# A minibinder against a bacterial DUF2442 domain-containing protein

Target sequence: MIEIISAKQISEYKIEIIFNDKTKGIVDLKNTIFTDSRNIFKELKDPNKFKKFKIEFDTLSWENGLDLAPEFLYDLLVNSDKSIKIK

Starting binder, a helical protein of 94 residues: SLKELIEKEIVKILMEKLKKIKDIAYKLKLAAEAGNKEEAYKYKAELVSAIRNLKEYMYNNSGFEGLAGIYKELHNQAKGLFQFGKSLIQALNQ

Structure prediction before any mutation:
């Protein structure tokens, strides 16, 4: 079971994530936020709302109720080929 | 007043959403007690979805400042129910 251990904003729409399997990397969420037509995503185009995320309910969660599953974030990171395994 | 009537309706809807969360948590408990991993994980996913629905509703109605205490309490109850469900799945996996 993939779980998010930590999430730290690095820059606008980019979050550094460490997973429970020690995989670490920067997930770029700009496309995720800007290309989805649902209002819950559109609201997070505002950087002041995007920065208010936390790890909750085994997801990356925002105040407006948007949540992103660990599996989704892991796939984004792996497909970008920018992850490392930490010890 | 109109505000009081709207707030009463908001609280009613909040309680309905919390009841749904509790019902799913109970089904998760039954699945875990029966050793049904597939079903337990299904109800965990439903639990997250129901909690998302509650959070979104409270966010959309956050302008009713008199309800802020209720929002905090319900969020905390949802966290407790989630942690309960997660601990059951963890025990099931051992």
């Amino acid at each position: 079971m993939i779980e998010i251990i930590s999430a730290k904003q690095i820059s606008e729409y980019k979050i550094e994530i460490i997973f429970n399997d020690k995989t670490k990397g920067i997930v770029d969420l700009k496309n995720t936020i800007f290309t989805d037509s649902r209002n819950i995503f559109k609201e997070l185009k505002d950087p002041n709302k995007f920065k208010k995320f936390k790890i909750e309910f085994d997801t990356l969660s925002w105040e407006n109720g948007l949540d992103l599953a660990p599996e989704f974030l892991y796939d984004l990171l792996v497909n970008s080929d920018k992850s490392i395994k930490i010890k | 007043s109109l505000k009081e009537l709207i707030e009463k309706e908001i609280v009613k809807i909040l309680m309905e959403k919390l009841k749904k969360i509790k019902d799913i948590a109970y089904k998760l408990k039954l699945a875990a007690e029966a050793g049904n991993k597939e079903e337990a994980y299904k109800y965990k996913a439903e639990l997250v979805s129901a909690i998302r629905n509650l959070k979104e509703y409270m966010y959309n109605n956050s302008g009713f400042e008199g309800l802020a205490g209720i929002y905090k309490e319900l969020h905390n109850q949802a966290k407790g129910l989630f942690q309960f469900g997660k601990s059951l799945i963890q025990a099931l996996n051992q």

The site on the DUF2442 protein consisted largely of loops, with hydrophobic side chains set among acidic ones. The binder's second and third helices faced it. Binder I51, K79 and F82 lay against target F57, while binder K44, R52, K55 and K86 formed salt bridges with surrounding carboxylates. Binder Y41 met target M1.

Nothing was measured experimentally: all structures and binding effects are computational predictions. Each candidate was made by substituting binder residues in the parent sequence, the best design up to that point, and was compared with it.

## I51→E and K55→M

I51 had rested on target F57, while K55 had paired with target E56 and touched G65. Carrying both substitutions, the binder was predicted to attach far less firmly, and the parent was kept. No reliable binding arrangement emerged. A carboxylate beside a phenyl ring and the loss of a positive charge facing an acidic surface were both plausible costs.

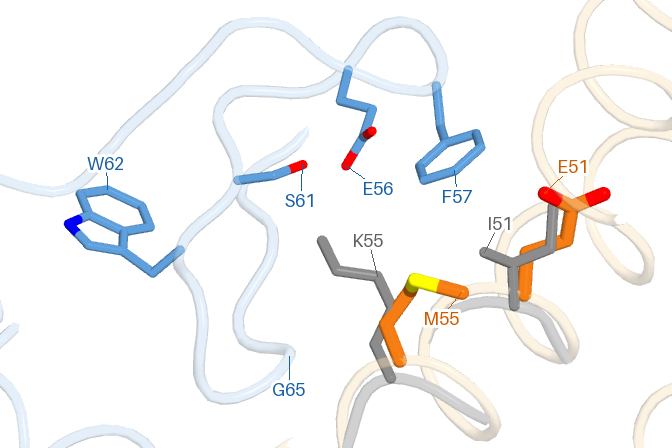
K55→M and I51→E laid onto the parent's pose near target E56, F57 and G65, with old side chains gray, new ones orange and target residues blue. Dashes in these pictures mark polar contacts in a single prediction; some don't hold up in repeat predictions, and the text doesn't count them.

## N36→D, Y59→W and K79→L

N36 had no lasting target contact. Y59 had touched target E43, E63 and N64 and hydrogen-bonded to K49, while K79 had leaned on target F57. This candidate was expected to bind about as strongly as the parent, and was not adopted.

W59 lay against a different patch, target I40, L66 and D67, and hydrogen-bonded to the G65 backbone. L79 met target E56 and F57, and D36 stayed uninvolved. The new contacts may simply have balanced those given up.

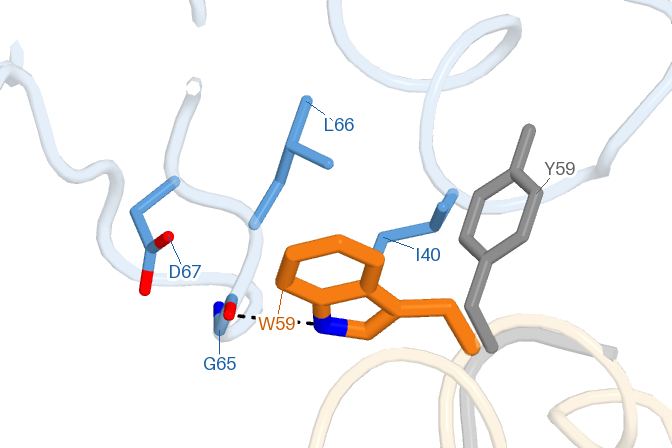
Y59→W beside target I40, G65, L66 and D67, with the old binder laid onto the new pose.

## Y41→L, K44→D and K86→R

Y41 had contacted target M1. Both lysines had formed salt bridges with target D58, and K86 also with E3. Relative to the parent, which stayed, the predicted interaction was much weaker, with no dependable pose. Arginine preserved a charge, but D44 reversed one, making repulsion from target D58 a reasonable suspect.

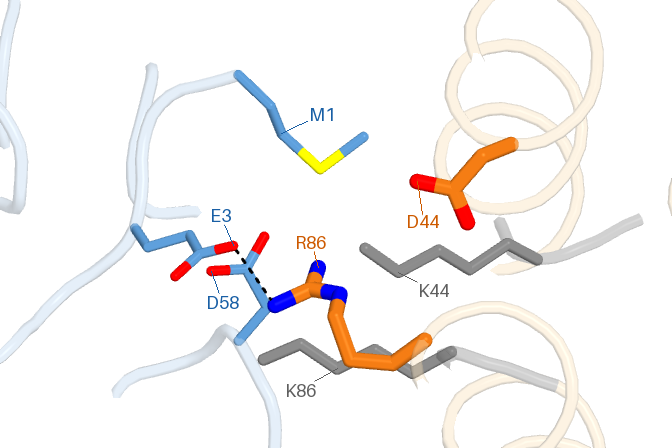
K86→R and K44→D near target M1, E3 and D58.

## K44→Y, Y59→W and K79→L

K44 had paired with target D58, Y59 had bordered target E43, K49, E63 and N64, and K79 had touched target F57. The computed verdict was improved binding, and this candidate became the parent.

The pose shifted. Binder Y44 and V48 now met target M1, which binder Y41 left. W59 again covered target I40, L66 and D67 and hydrogen-bonded to the G65 backbone, while L79 met target E56 and F57. Binder R52 exchanged target D67 for E71, and binder K55 reached target F57 and D67.

Since W59 and L79 had earlier brought no gain alongside D36, a tyrosine ring against the methionine may have mattered. The comparison did not fully isolate it.

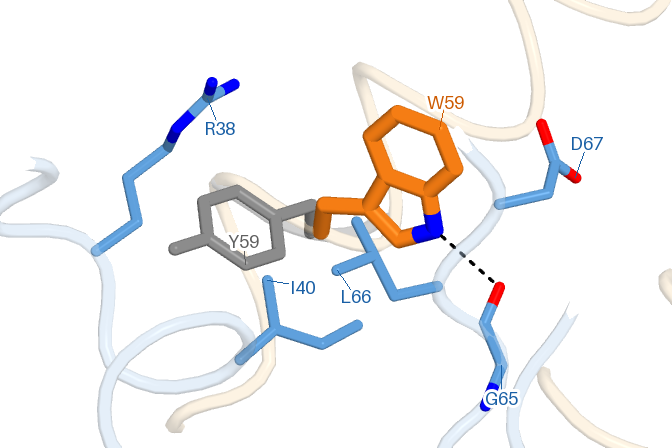
Y59→W near target R38, I40, G65, L66 and D67, with the old binder laid onto the new pose.

## W59→F, N60→D and G69→E

W59 had occupied the patch around target I40 and L66, N60 had hydrogen-bonded to target R38, and G69 had no steady partner. Predicted binding suffered badly, and the parent was retained. The complex could not be modelled with confidence. Phenylalanine lacks the indole NH that could bond to target G65, and two added carboxylates may have suited the acidic target poorly.

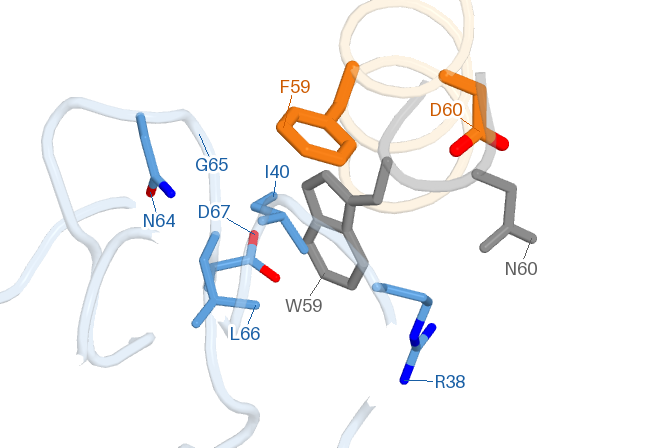
W59→F and N60→D near target R38, I40, G65, L66 and D67.

## K55→Y, A78→P and F82→L

All three original residues had touched target F57, with K55 also bridging to target D67 and F82 meeting target D58. With these substitutions, the binder was predicted to rank far below the parent and was discarded. Its placement was uncertain. Proline probably disturbed the third helix, compounding the loss of a salt bridge and an aromatic contact.

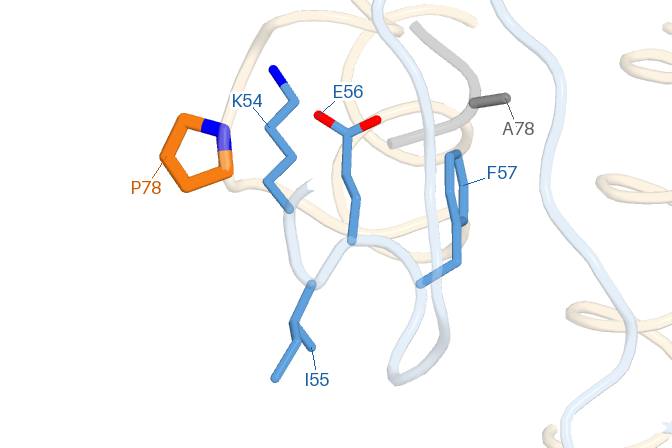
A78→P laid onto the parent's pose near target K54, I55, E56 and F57.

## N36→D, W59→N and I70→T

Of these residues, only W59 had steadily engaged the target, at I40 and G65 through D67. The altered binder was expected to hold much less firmly, so the parent stood. No credible pose was found. Asparagine can donate a hydrogen bond, but was probably too small and polar to replace the indole's broad face.

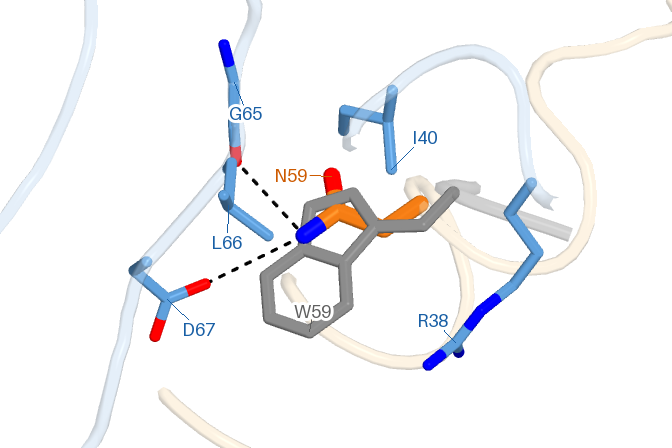
W59→N near target R38, I40, G65, L66 and D67.

## W59→F and H75→M

W59 had hydrogen-bonded to the backbone of target G65, and H75 to target E56 while touching F57. On evaluation, this candidate was predicted to bind far more weakly than the parent and was dropped. It had no well-defined pose. Neither new side chain could donate a hydrogen bond, although their separate effects remained unknown.

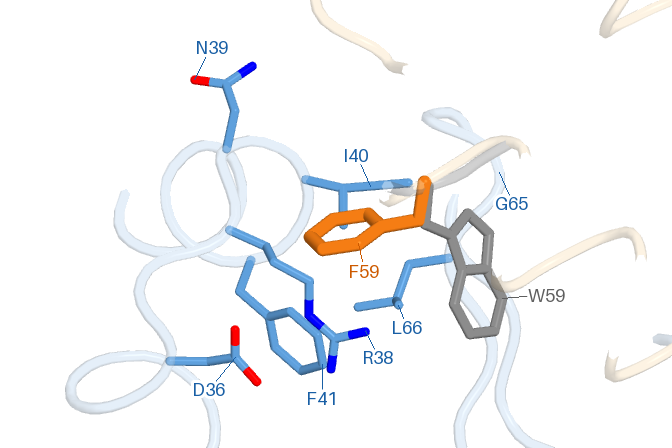
W59→F laid onto the parent's pose near target R38, I40, G65 and L66.

## H75→I, L79→W and F82→M

These positions had lined target F57, with H75 and L79 also reaching target E56, and F82 target D58. The modelled interaction was considerably weaker than that of the parent, which remained. No trustworthy complex resulted. All the replacements were hydrophobic, suggesting that this pocket depended on shape as well as nonpolar character.

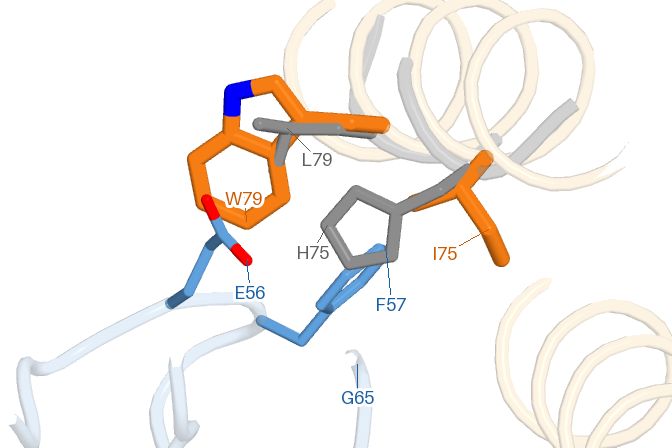
L79→W and H75→I laid onto the parent's pose near target E56, F57 and G65.

## R52→H, L79→Q and K86→V

R52 had paired with target E71, and K86 with target E3 and D58. L79 had rested on target E56 and F57. The predicted verdict was sharply worsened binding, without a reliable pose, and the parent was unchanged. Removing two positive charges probably cost electrostatic attraction, while glutamine offered target F57 a more polar neighbor.

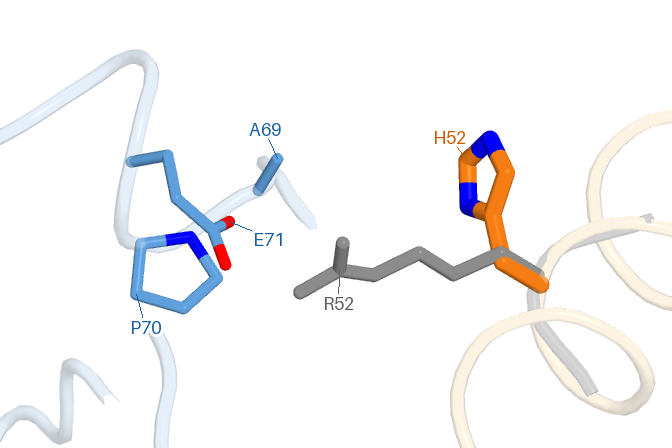
R52→H laid onto the parent's pose near target A69, P70 and E71.

## A45→Y, K55→Q and F82→M

A45 had grazed target M1. K55 and F82 had both met target F57, with K55 also paired to target D67. Computed binding suffered severely, and the candidate was set aside. With no clear pose, crowding by tyrosine, the missing charge and the missing phenyl ring all remained possible causes.

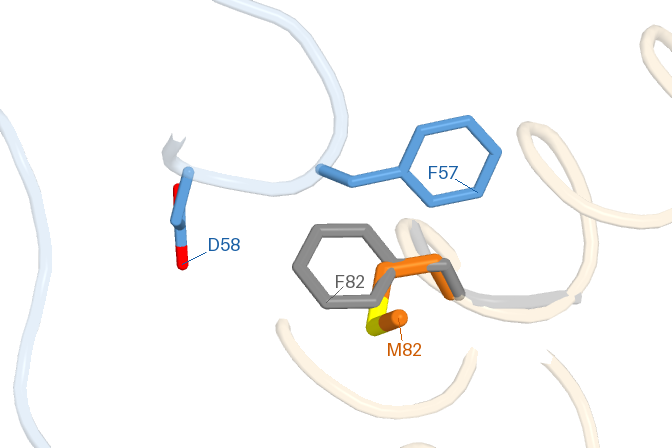
F82→M laid onto the parent's pose near target F57 and D58.

## Y44→K, W59→Q and S87→A

Y44 had lain against target M1, and W59 against target I40, L66 and D67. S87 had no persistent contact. This binder was predicted to fall far below the parent and was not kept. No convincing arrangement appeared. Flexible polar chains had replaced both rings, probably leaving two hydrophobic patches poorly covered.

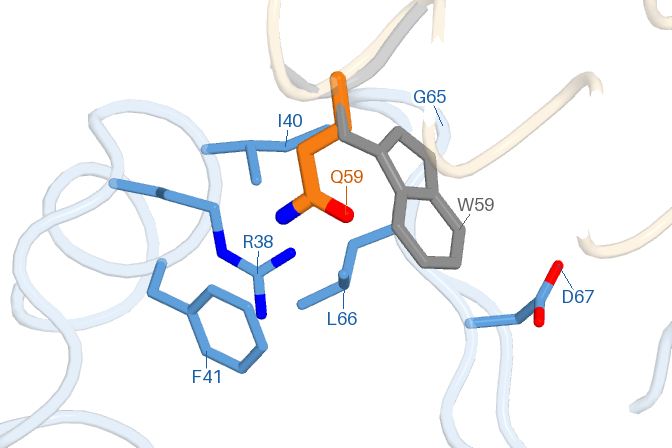
W59→Q laid onto the parent's pose near target R38, I40, G65, L66 and D67.

## L5→A, A45→K and Q83→K

L5 and Q83 had no steady target contacts, and A45 had only brushed target M1. Carrying these substitutions, the binder was expected to attach more firmly, and it became the parent.

The substituted positions engaged the target no more than before, but binder Y41 regained its contact with target M1. The added positive charge may have complemented the acidic target at a distance, though direct contacts explained little.

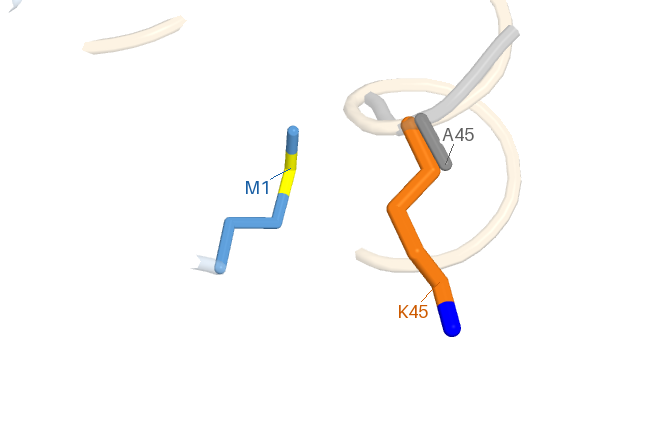
A45→K beside target M1.

## N60→P, L79→A and F82→K

N60 had hydrogen-bonded to target R38, while L79 and F82 had flanked target F57. The candidate was computed to bind much more weakly than the parent, which was retained. Its pose was unresolved. Proline may have distorted the end of the second helix, and the other substitutions likely stripped nonpolar surface from around target F57.

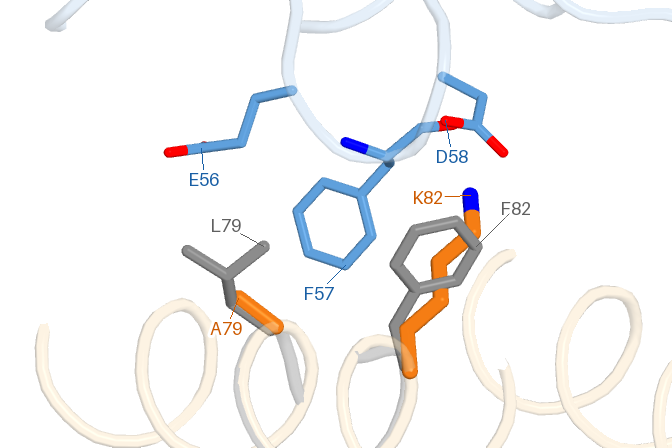
F82→K and L79→A laid onto the parent's pose near target E56, F57 and D58.

## F82→Y and K86→S

F82 had contacted target F57 and D58, and K86 had bridged target E3 and D58. Relative to the parent, the predicted interaction was far weaker, and the pair was not carried forward.

Y82 kept the contacts of phenylalanine, whereas S86 had no steady partner. Binder R52 moved from target E71 to D67 and A69. The lost lysine salt bridges offered the simplest explanation, although a penalty from the tyrosine hydroxyl could not be excluded.

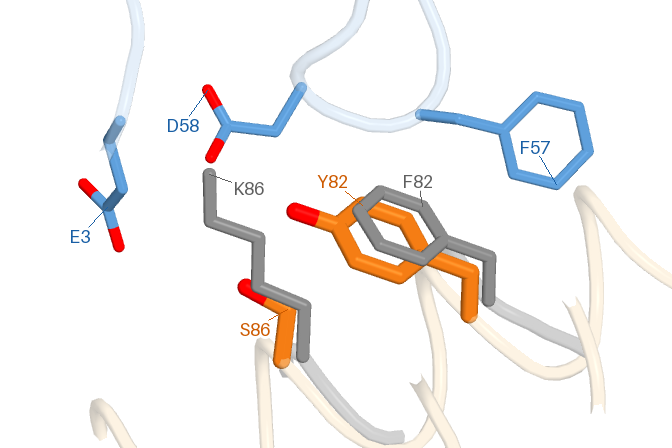
F82→Y and K86→S near target E3, F57 and D58.

## H75→T, L79→A and K86→A

H75 and L79 had engaged target E56 and F57, and K86 had paired with target E3 and D58. Predicted binding was greatly worsened, and the parent stayed. No pose was dependable. The shorter side chains probably sacrificed packing and charge pairing together.

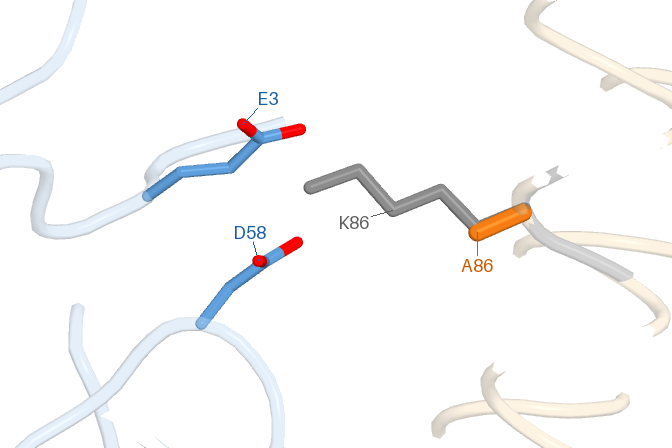
K86→A laid onto the parent's pose near target E3 and D58.

## I21→A and H75→N

I21, in the first helix, had no regular target contact. H75 had hydrogen-bonded to target E56 and touched F57. Predicted binding improved, and this candidate became the parent.

A21 remained uninvolved, and N75 only skimmed target F57 and G65. Binder K55 and S62 gained hydrogen bonds to the backbones of target G65 and I40, respectively, while binder R52 lost target E71. The histidine's hydrogen bond thus appeared dispensable. A compact amide may have let the surfaces settle together, but its effect was not separated from that of A21.

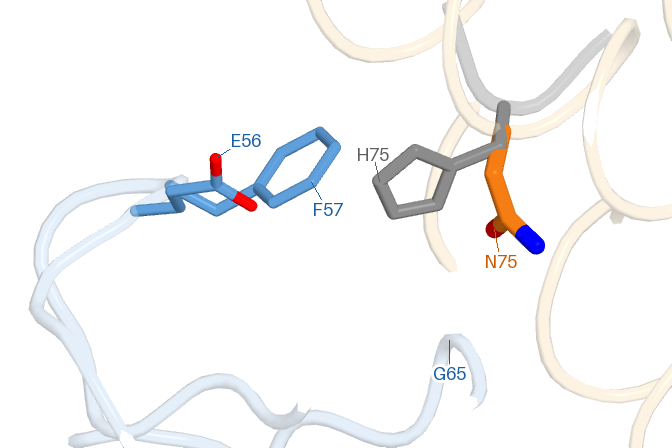
H75→N near target E56, F57 and G65.

## Y57→E, F64→Y and I70→T

None of these binder residues had steadily touched the target. With the substitutions, the binder was predicted to rank alongside the parent, which was kept. The replacements also lacked steady contacts, consistent with tolerant positions outside the interface.

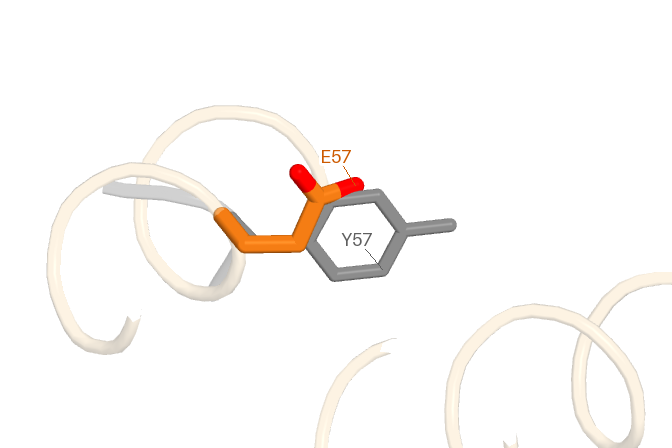
Y57→E, with no target residue close enough to be drawn.

## The final design

The best design carried L5→A, I21→A, K44→Y, A45→K, Y59→W, H75→N, K79→L and Q83→K. It was predicted to bind far better than the starting binder, with a confidently modelled interface.

Final sequence: SLKEAIEKEIVKILMEKLKKAKDIAYKLKLAAEAGNKEEAYKYYKELVSAIRNLKEYMWNNSGFEGLAGIYKELNNQALGLFKFGKSLIQALNQ

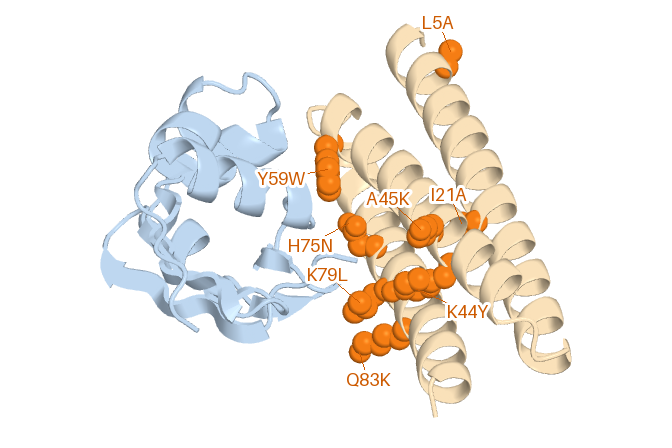
The whole final complex, with the target pale blue, the binder pale orange and side chains that differ from the start as orange spheres.

## What this target wants from a binder

The predictions favored nonpolar cover for three patches. Target F57 was surrounded by binder I51, A78, L79, F82 and the aliphatic stem of K55. Target M1 was met by binder Y41, Y44, K45 and V48. Target I40 and L66 were covered by binder W59, which also bonded to the G65 backbone. Position 59 appeared to need a large aromatic hydrogen-bond donor: tyrosine and tryptophan served, whereas every candidate with phenylalanine, asparagine or glutamine there fared much worse.

Around these patches, the predictions favored long, positively charged side chains, with binder R52 and K55 at target D67 and binder K86 between target E3 and D58. Small polar residues completed the edge, with binder N60 bonding to target R38, binder S62 to the target backbone at N39 and I40, and asparagine fitting binder position 75.

The predictions disfavored acidic residues facing the site, proline in the contact helices, removal of binder K55 or K86, and reshaping of the hydrophobic cluster around target F57. Because substitutions always came in groups, these preferences are inferences from recurring patterns.